# Editing a minibinder against a MarR-type helix-turn-helix protein

A proline, set in a helix between an alanine and a leucine, marked one side of the site on this bacterial HTH marR-type domain-containing protein. The binder was a 67-residue minibinder. All structures and binding outcomes here were predicted by computer, and none was measured.

Target sequence: MRKSRRTPAGDALTNLMLDLFRLNSLLLTAGDRLVAPLGLTSARWQILGAIVQVERPQPVAWLARDLGGNRQNVQRIVNDLHAEGLVAFEANPHHRRAQLVVLTDKGRRAFDAAMALQMPWVNSLSEGLAVKDLQTVHRIVAALRTKLESDVEAQT

Starting binder: GKLKIDNPKKFVRQLTKELTIIGKDTKKLKELKKEVERVKKEYEFSPENKENLKNLLSVIDVILELN

Predicted complex (target, then binder):
Amino acid sequence: MRKSRRTPAGDALTNLMLDLFRLNSLLLTAGDRLVAPLGLTSARWQILGAIVQVERPQPVAWLARDLGGNRQNVQRIVNDLHAEGLVAFEANPHHRRAQLVVLTDKGRRAFDAAMALQMPWVNSLSEGLAVKDLQTVHRIVAALRTKLESDVEAQT
Amino acid sequence: GKLKIDNPKKFVRQLTKELTIIGKDTKKLKELKKEVERVKKEYEFSPENKENLKNLLSVIDVILELN
């Protein structure tokens, strides 16, 4: 009996996914170190970013879905940010019990400072990498994310 | 005239790294702020690197405020 084989694309994707796990860990560690002076972590920074990125405020459940994270963990981090005065809760006219998460002035200043630290760091990290190559990788990762999100929705 | 730095982009990156090592130490943050202000005044930088130094000073001020 012959063993079944991955296709050439399947092999390449397998290697890419293994490196993506390692890269994610390294990016989280680097982010933690970069923003620690602001009292932030990579996780807190990502949540602040998700709040900033939306046109209208969203509840925790939406933020967790957007980040691909565990809802209870995102809620815990949002509660910590609230206790530190970085975010606030507002009434949700569409769902009485699902309060909206907004950035405070303090939170906005902390996030802007984090982005000011990130800019020279990411410019340095990207040196020697072609813009076209980075855009191609981004497109492929986005396509994989869409395929996986479609699988999750089909099974719920 | 202003002095020149051999590798200004690397120098700005090293200042940012020093900031992350210092963390929330108020005395060292104030010392770094003075150093960045002195370097910005005494050395020639591109407009991009001047903006990065200005942003670094702003970040130090935010850290001190959040303390």
């Amino acid at each position: 009996m012959r063993k079944s084989r991955r296709t050439p694309a399947g092999d390449a994707l397998t290697n890419l996914m293994l490196d993506l796990f390692r890269l994610n860990s390294l990016l989280l560690t680097a982010g933690d170190r970069l923003v620690a002076p602001l009292g932030l972590t990579s996780a807190r920074w990502q949540i602040l970013g998700a709040i900033v990125q939306v046109e209208r405020p969203q509840p925790v459940a939406w933020l967790a879905r957007d980040l691909g994270g565990n809802r209870q963990n995102v809620q815990r981090i949002v509660n910590d940010l609230h206790a530190e005065g970085l975010v606030a809760f507002e009434a949700n006219p569409h769902h009485r019990r699902a309060q909206l998460v907004v950035l405070t002035d303090k939170g906005r200043r902390a996030f802007d400072a984090a982005m000011a630290l990130q800019m020279p760091w990411v410019n340095s990290l990207s040196e020697g990498l072609a813009v076209k190559d980075l855009q191609t990788v981004h497109r492929i990762v986005a396509a994989l994310r869409t395929k996986l999100e479609s699988d999750v929705e089909a099974q719920t | 005239g202003k002095l020149k730095i051999d590798n200004p982009k690397k120098f700005v990156r090293q200042l940012t790294k020093e900031l992350t090592i210092i963390g929330k130490d108020t005395k060292k943050l104030k010392e770094l702020k003075k150093e960045v202000e002195r370097v910005k005044k005494e050395y020639e930088f591109s407009p991009e690197n001047k903006e990065n130094l200005k942003n670094l000073l702003s970040v130090i001020d935010v850290i001190l405020e959040l303390n």

That proline was the target's P37, part of a nonpolar surface with L34, L38, A113, A116, L117 and P120. Target K106 and R109 lay toward one end and E127 toward the other. The binder faced this surface with helix 1, the following loop and helix 3. Below, every edited position belongs to the binder.

## N55R and E65I

N55R with E65I was predicted to bind less well than the starting design. In helix 3, R55 kept the asparagine's contact with target A116 and also reached M119, but I65 gave up the salt bridge to target R109. Binder R13 also lost its hydrogen bond to target S124, and binder I63 its contact with L38. These losses may have outweighed the gain.

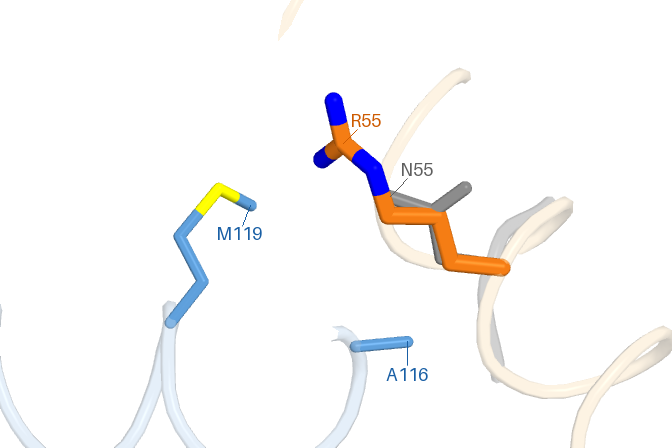
N55R beside target A116 and M119, with the old side chain gray, the new one orange and target residues blue. Only one of the repeated predictions is pictured each time, with dashes for its possible hydrogen bonds; some don't hold up in repeat predictions, and the text doesn't count them.

## E65P

E65P left the predicted hold far looser than the start's, and the binder could not be placed reliably. Proline removed the charge that paired with target R109 and, lacking a backbone NH, may also have disturbed helix 3.

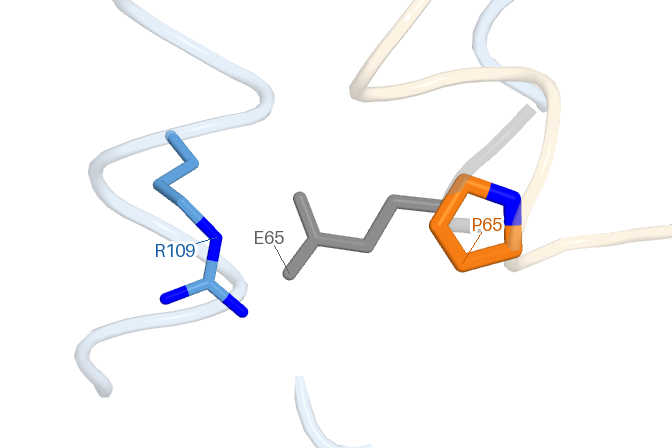
E65P near target R109.

## T20F, G23V and K24S

The computed effect of T20F, G23V and K24S was strongly detrimental, leaving the binding position uncertain. T20 in helix 1 had rested on target L34, while in the loop G23 had grazed P37 and K24 had lain against it. Added bulk, a stiffer loop or the shorter serine could each have contributed.

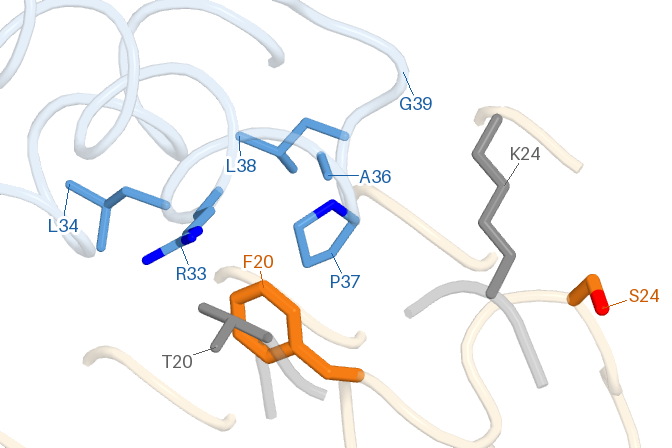
T20F and K24S around target L34 and P37.

## T20V and L57I

T20V with L57I was favorable for predicted binding. V20 met target L34 as threonine had, with a methyl replacing the hydroxyl, which plausibly suited a leucine neighbor. Position 57 in helix 3 made no lasting target contact either way, and binder R13 lost its hydrogen bond to S124. Neither edit could be credited alone, and both were carried forward.

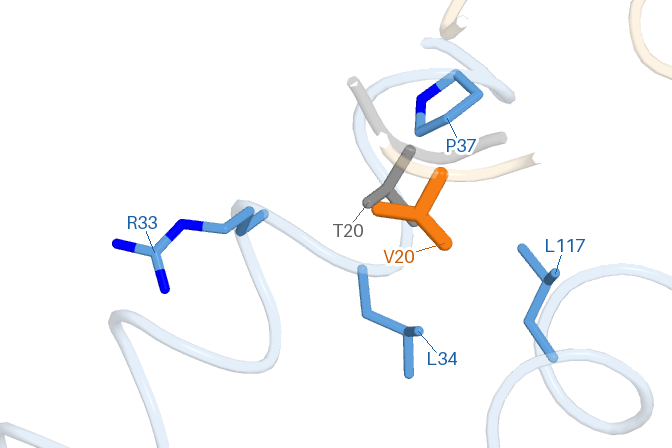
T20V near target R33, L34, P37 and L117.

## N55I

Against the best design so far, N55I came off worse in predicted binding. Isoleucine settled against target A116, which asparagine had only brushed, and binder L66 gained a contact with A110. The contacts did not explain the decline.

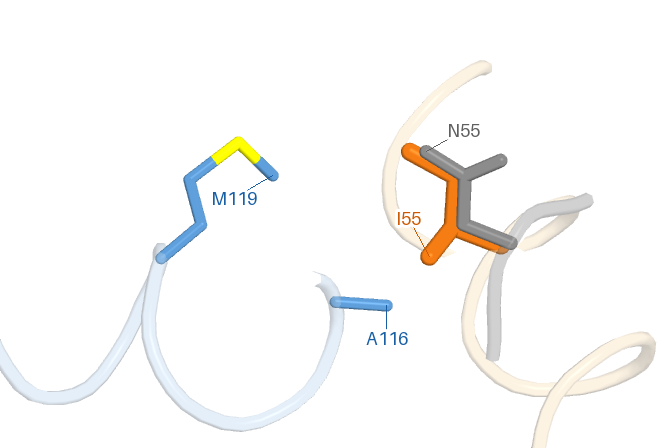
N55I beside target A116 and M119.

## K24R

K24R left the modelled grip about as it was and was not kept. Arginine still lay against target P37 and added a hydrogen bond to its backbone. Either long side chain seemed able to cover the ring, and the exposed hydrogen bond may have offered little over one to water.

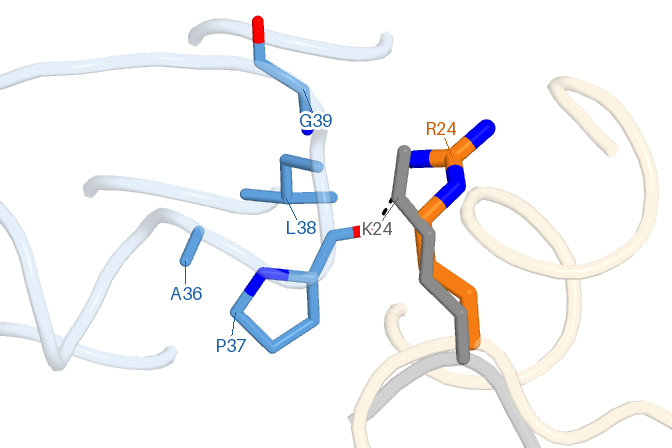
K24R beside target A36, P37, L38 and G39.

## R13V, V20A and E65R

Together, R13V, V20A and E65R sharply reduced predicted binding. In helix 1, V13 lost the salt bridge to target E127 and only skimmed P120 and S124, while A20 no longer reached L34. R65 put a positive charge beside target R109, replacing attraction with likely repulsion. Binder T16 also lost its contact with P120.

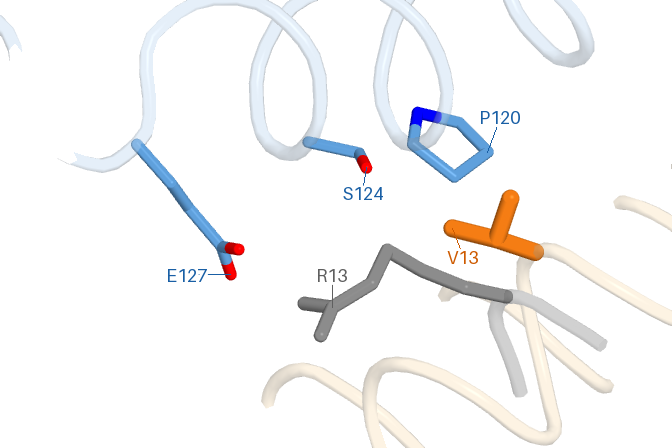
R13V near target P120, S124 and E127.

## R13G and V59E

R13G with V59E was highly unfavorable in the prediction, which gave no dependable arrangement of the chains. Glycine removed the side chain that paired with target E127. V59 in helix 3 had sat on target A113 and L117, a nonpolar patch where a carboxylate would probably be costly to bury.

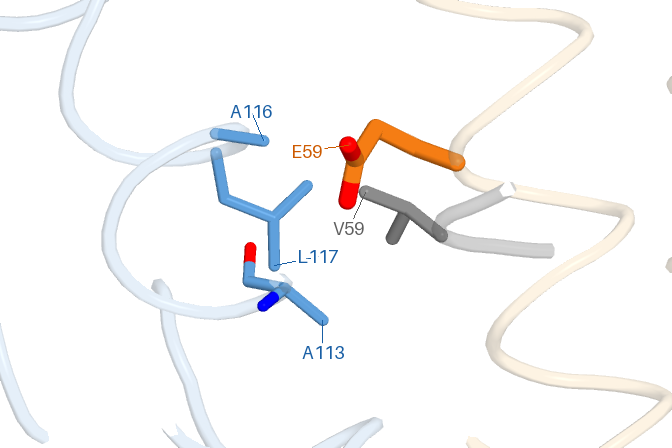
V59E facing target A113, A116 and L117.

## N49D, K50I and L66K

The best design so far had a large predicted advantage over N49D, K50I and L66K. Positions 49 and 50 in helix 3 had no persistent target contact before or after. L66 had touched target L38 and K106; K66 kept L38 but brought its charge close to K106. Repulsion was a likely cause, though not isolated.

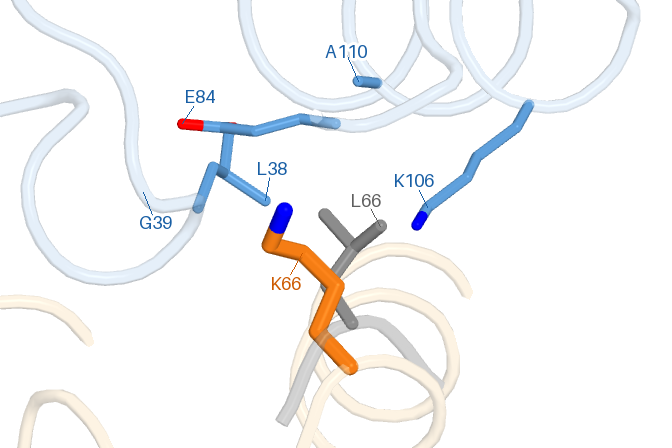
L66K near target L38, K106 and A110.

## G23D and L66Y

G23D with L66Y greatly loosened the predicted hold, and no trustworthy complex emerged. Aspartate added charge beside target P37 and may have restricted the loop. Tyrosine may have been too large for the leucine's place between target L38 and K106.

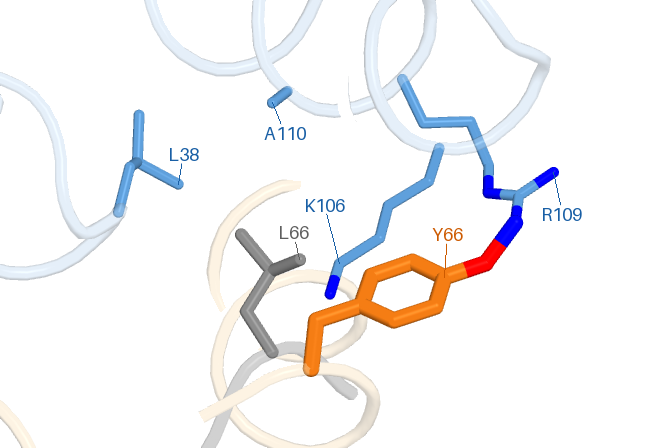
L66Y near target L38, K106, R109 and A110.

## V59E and I63Y

The modelled effect of V59E and I63Y was severely detrimental, with the binder's placement unresolved. Glutamate again replaced the valine facing target A113 and L117, while tyrosine enlarged the helix 3 side chain that had fitted against P37 and L38. Both edits plausibly disrupted the nonpolar center.

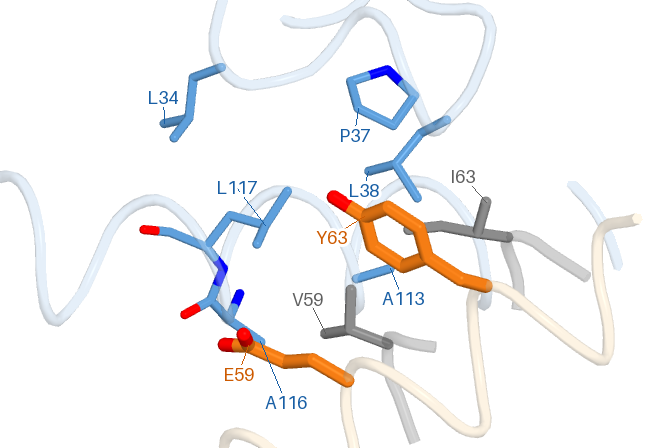
I63Y and V59E opposite target P37, L38, A113 and L117.

## R13K and V62K

R13K with V62K was very unfavorable for computed binding and yielded no reliable binding geometry. Lysine preserved the charge at 13, though with less reach toward target E127. V62 in helix 3 had nestled against target R109 and A113, so lysine there probably brought both crowding and repulsion.

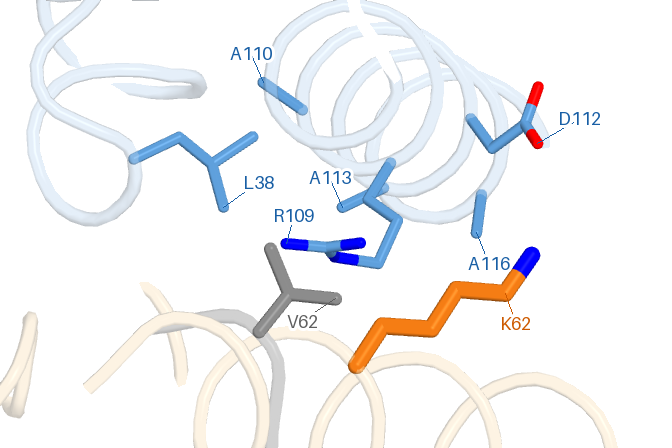
V62K near target L38, R109 and A113.

## T16Y, N49K and K50I

T16Y, N49K and K50I had the predicted advantage over the best design so far. In helix 1, T16 had reached target P120, whereas the broad ring of Y16 covered L117 as well. Binder K9 gained a salt bridge to E127, and positions 49 and 50 still made no regular target contact. The ring was the most direct explanation, although this design did not isolate it. All three edits were carried forward.

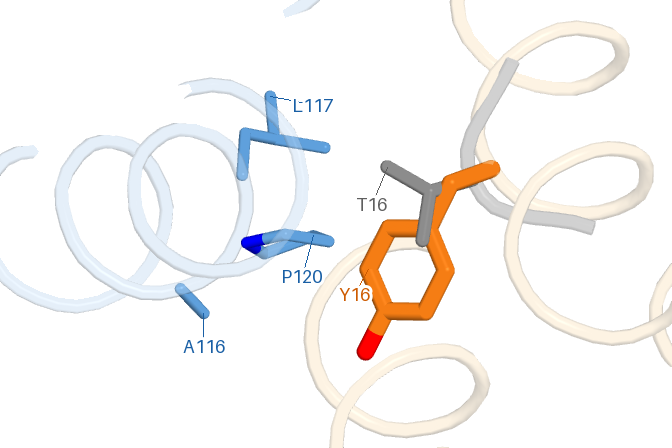
T16Y beside target A116, L117 and P120.

## L66E

L66E left the predicted hold looser. Glutamate formed a salt bridge with target K106 but gave up the leucine's packing against L38 and K106. An exposed charge pair apparently could not replace that nonpolar fit.

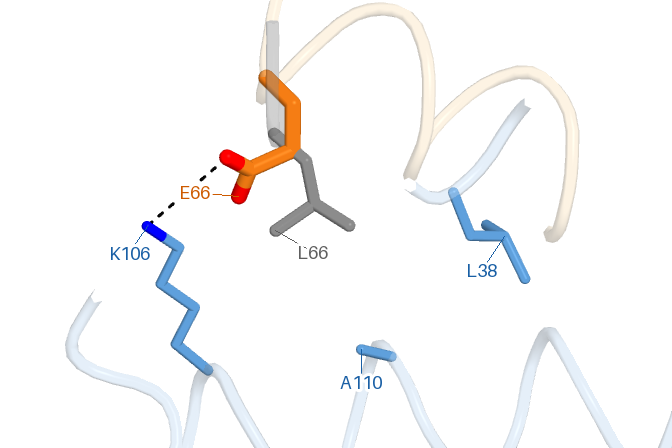
L66E near target L38, K106 and A110.

## L19A

The effect of L19A on predicted binding was favorable, and the edit was kept. In helix 1, leucine had only grazed target L117, and alanine only grazed P37. Binder V62, however, gained a contact with target L38, so trimming a marginal side chain may have let the binder seat more closely.

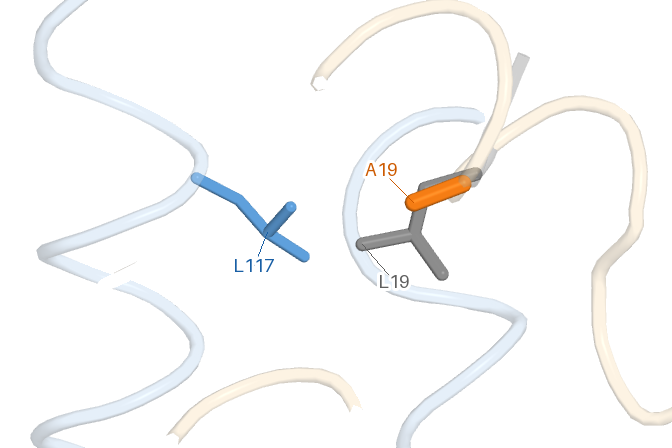
L19A near target L117.

## R13P and E65R

R13P with E65R was strongly unfavorable in the model. P13 lost the contacts with target S124 and E127 and may have bent helix 1, while R65 again faced the like charge of target R109. Binder K9 also lost its salt bridge to E127, and V62 its contact with L38.

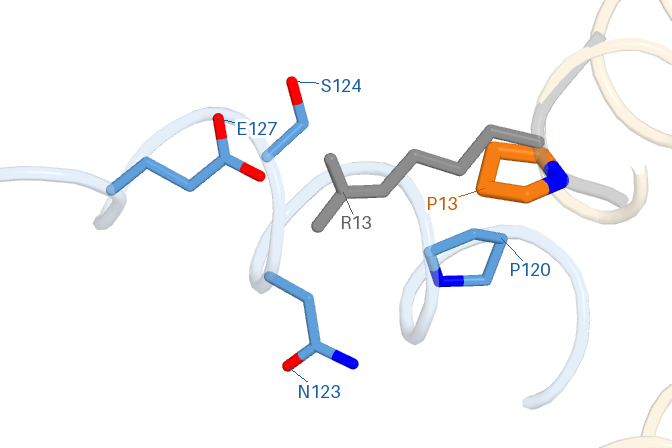
R13P near target P120, N123, S124 and E127.

## N52D

N52D roughly tied with the best design so far in predicted binding and was not kept. In helix 3, asparagine had leaned on target M119, which aspartate scarcely reached. That peripheral contact seemed to matter little.

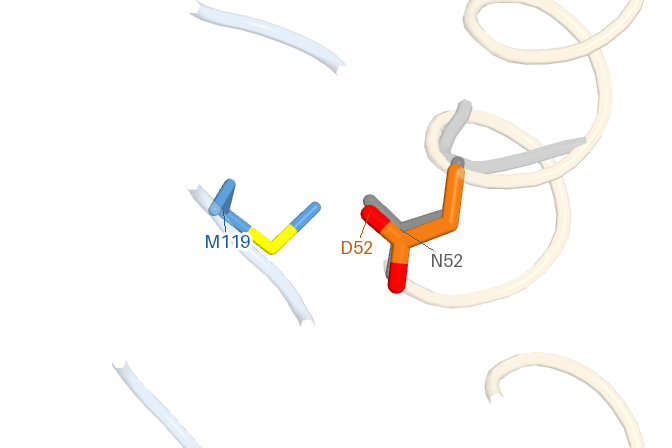
N52D beside target M119.

## Y16I

Y16I left the computed grip far looser. Isoleucine retained target P120 but lost L117, much like the original threonine. This single edit showed the value of tyrosine here, probably because its ring spanned both residues.

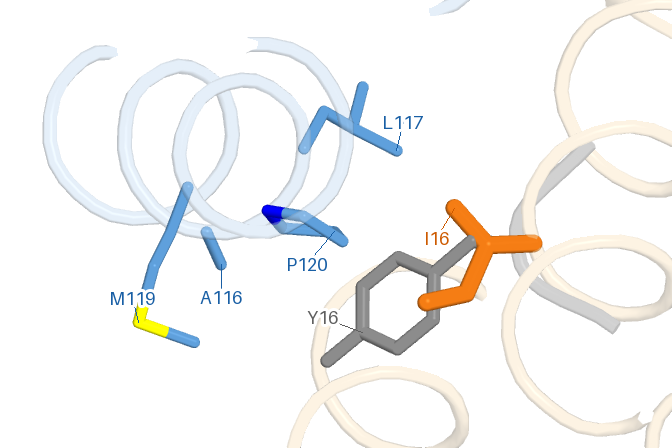
Y16I beside target A116, L117, M119 and P120.

## K24A

K24A was detrimental to predicted binding. Alanine lost the loop's contact with target P37, and binder V62 lost L38. Since arginine had been tolerated, a long side chain over the proline appeared to help.

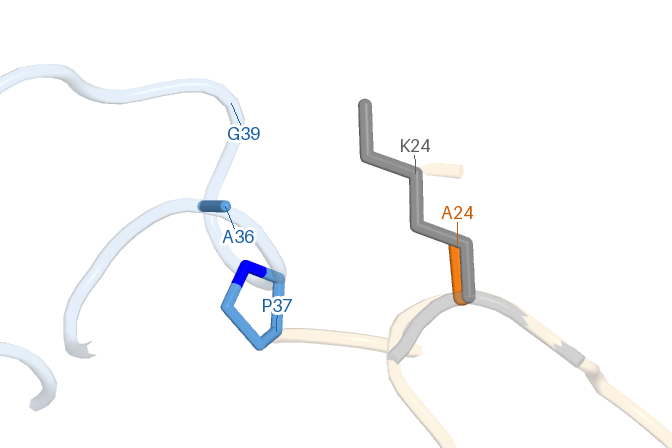
K24A near target A36, P37 and G39.

## What this target wants from a binder

The best design overall carried T16Y, L19A, T20V, N49K, K50I and L57I. It was predicted to bind far better than the start, with a confidently modelled interface.

Final binder: GKLKIDNPKKFVRQLYKEAVIIGKDTKKLKELKKEVERVKKEYEFSPEKIENLKNLISVIDVILELN

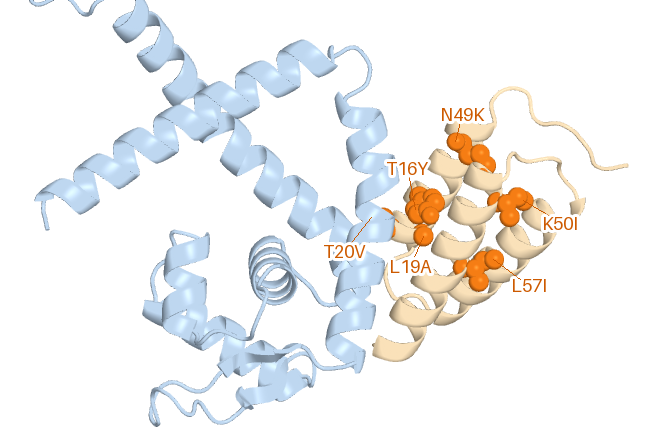
The final complex, with the target pale blue, the binder pale orange and side chains that differ from the start as orange spheres.

The predictions favored a nonpolar center. Binder Y16 spanned target L117 and P120, V20 met L34, and a long side chain at 24 covered P37, with a small residue preferred at 19. In helix 3, binder V59, V62, I63 and L66 laid aliphatic side chains across target P37, L38, A110, A113 and L117. The better-scoring designs also had complementary charges at the ends, finally binder K9 and R13 toward target E127, and binder E65 toward R109.

The predictions disfavored shortening 16 or 24, isoleucine at 55, and trading L66 for a salt bridge. Mostly on the evidence of combined edits, they also argued against charge at 59 or 62, positive residues facing target K106 or R109, aromatics at 20, 63 or 66, and proline in the contacting helices.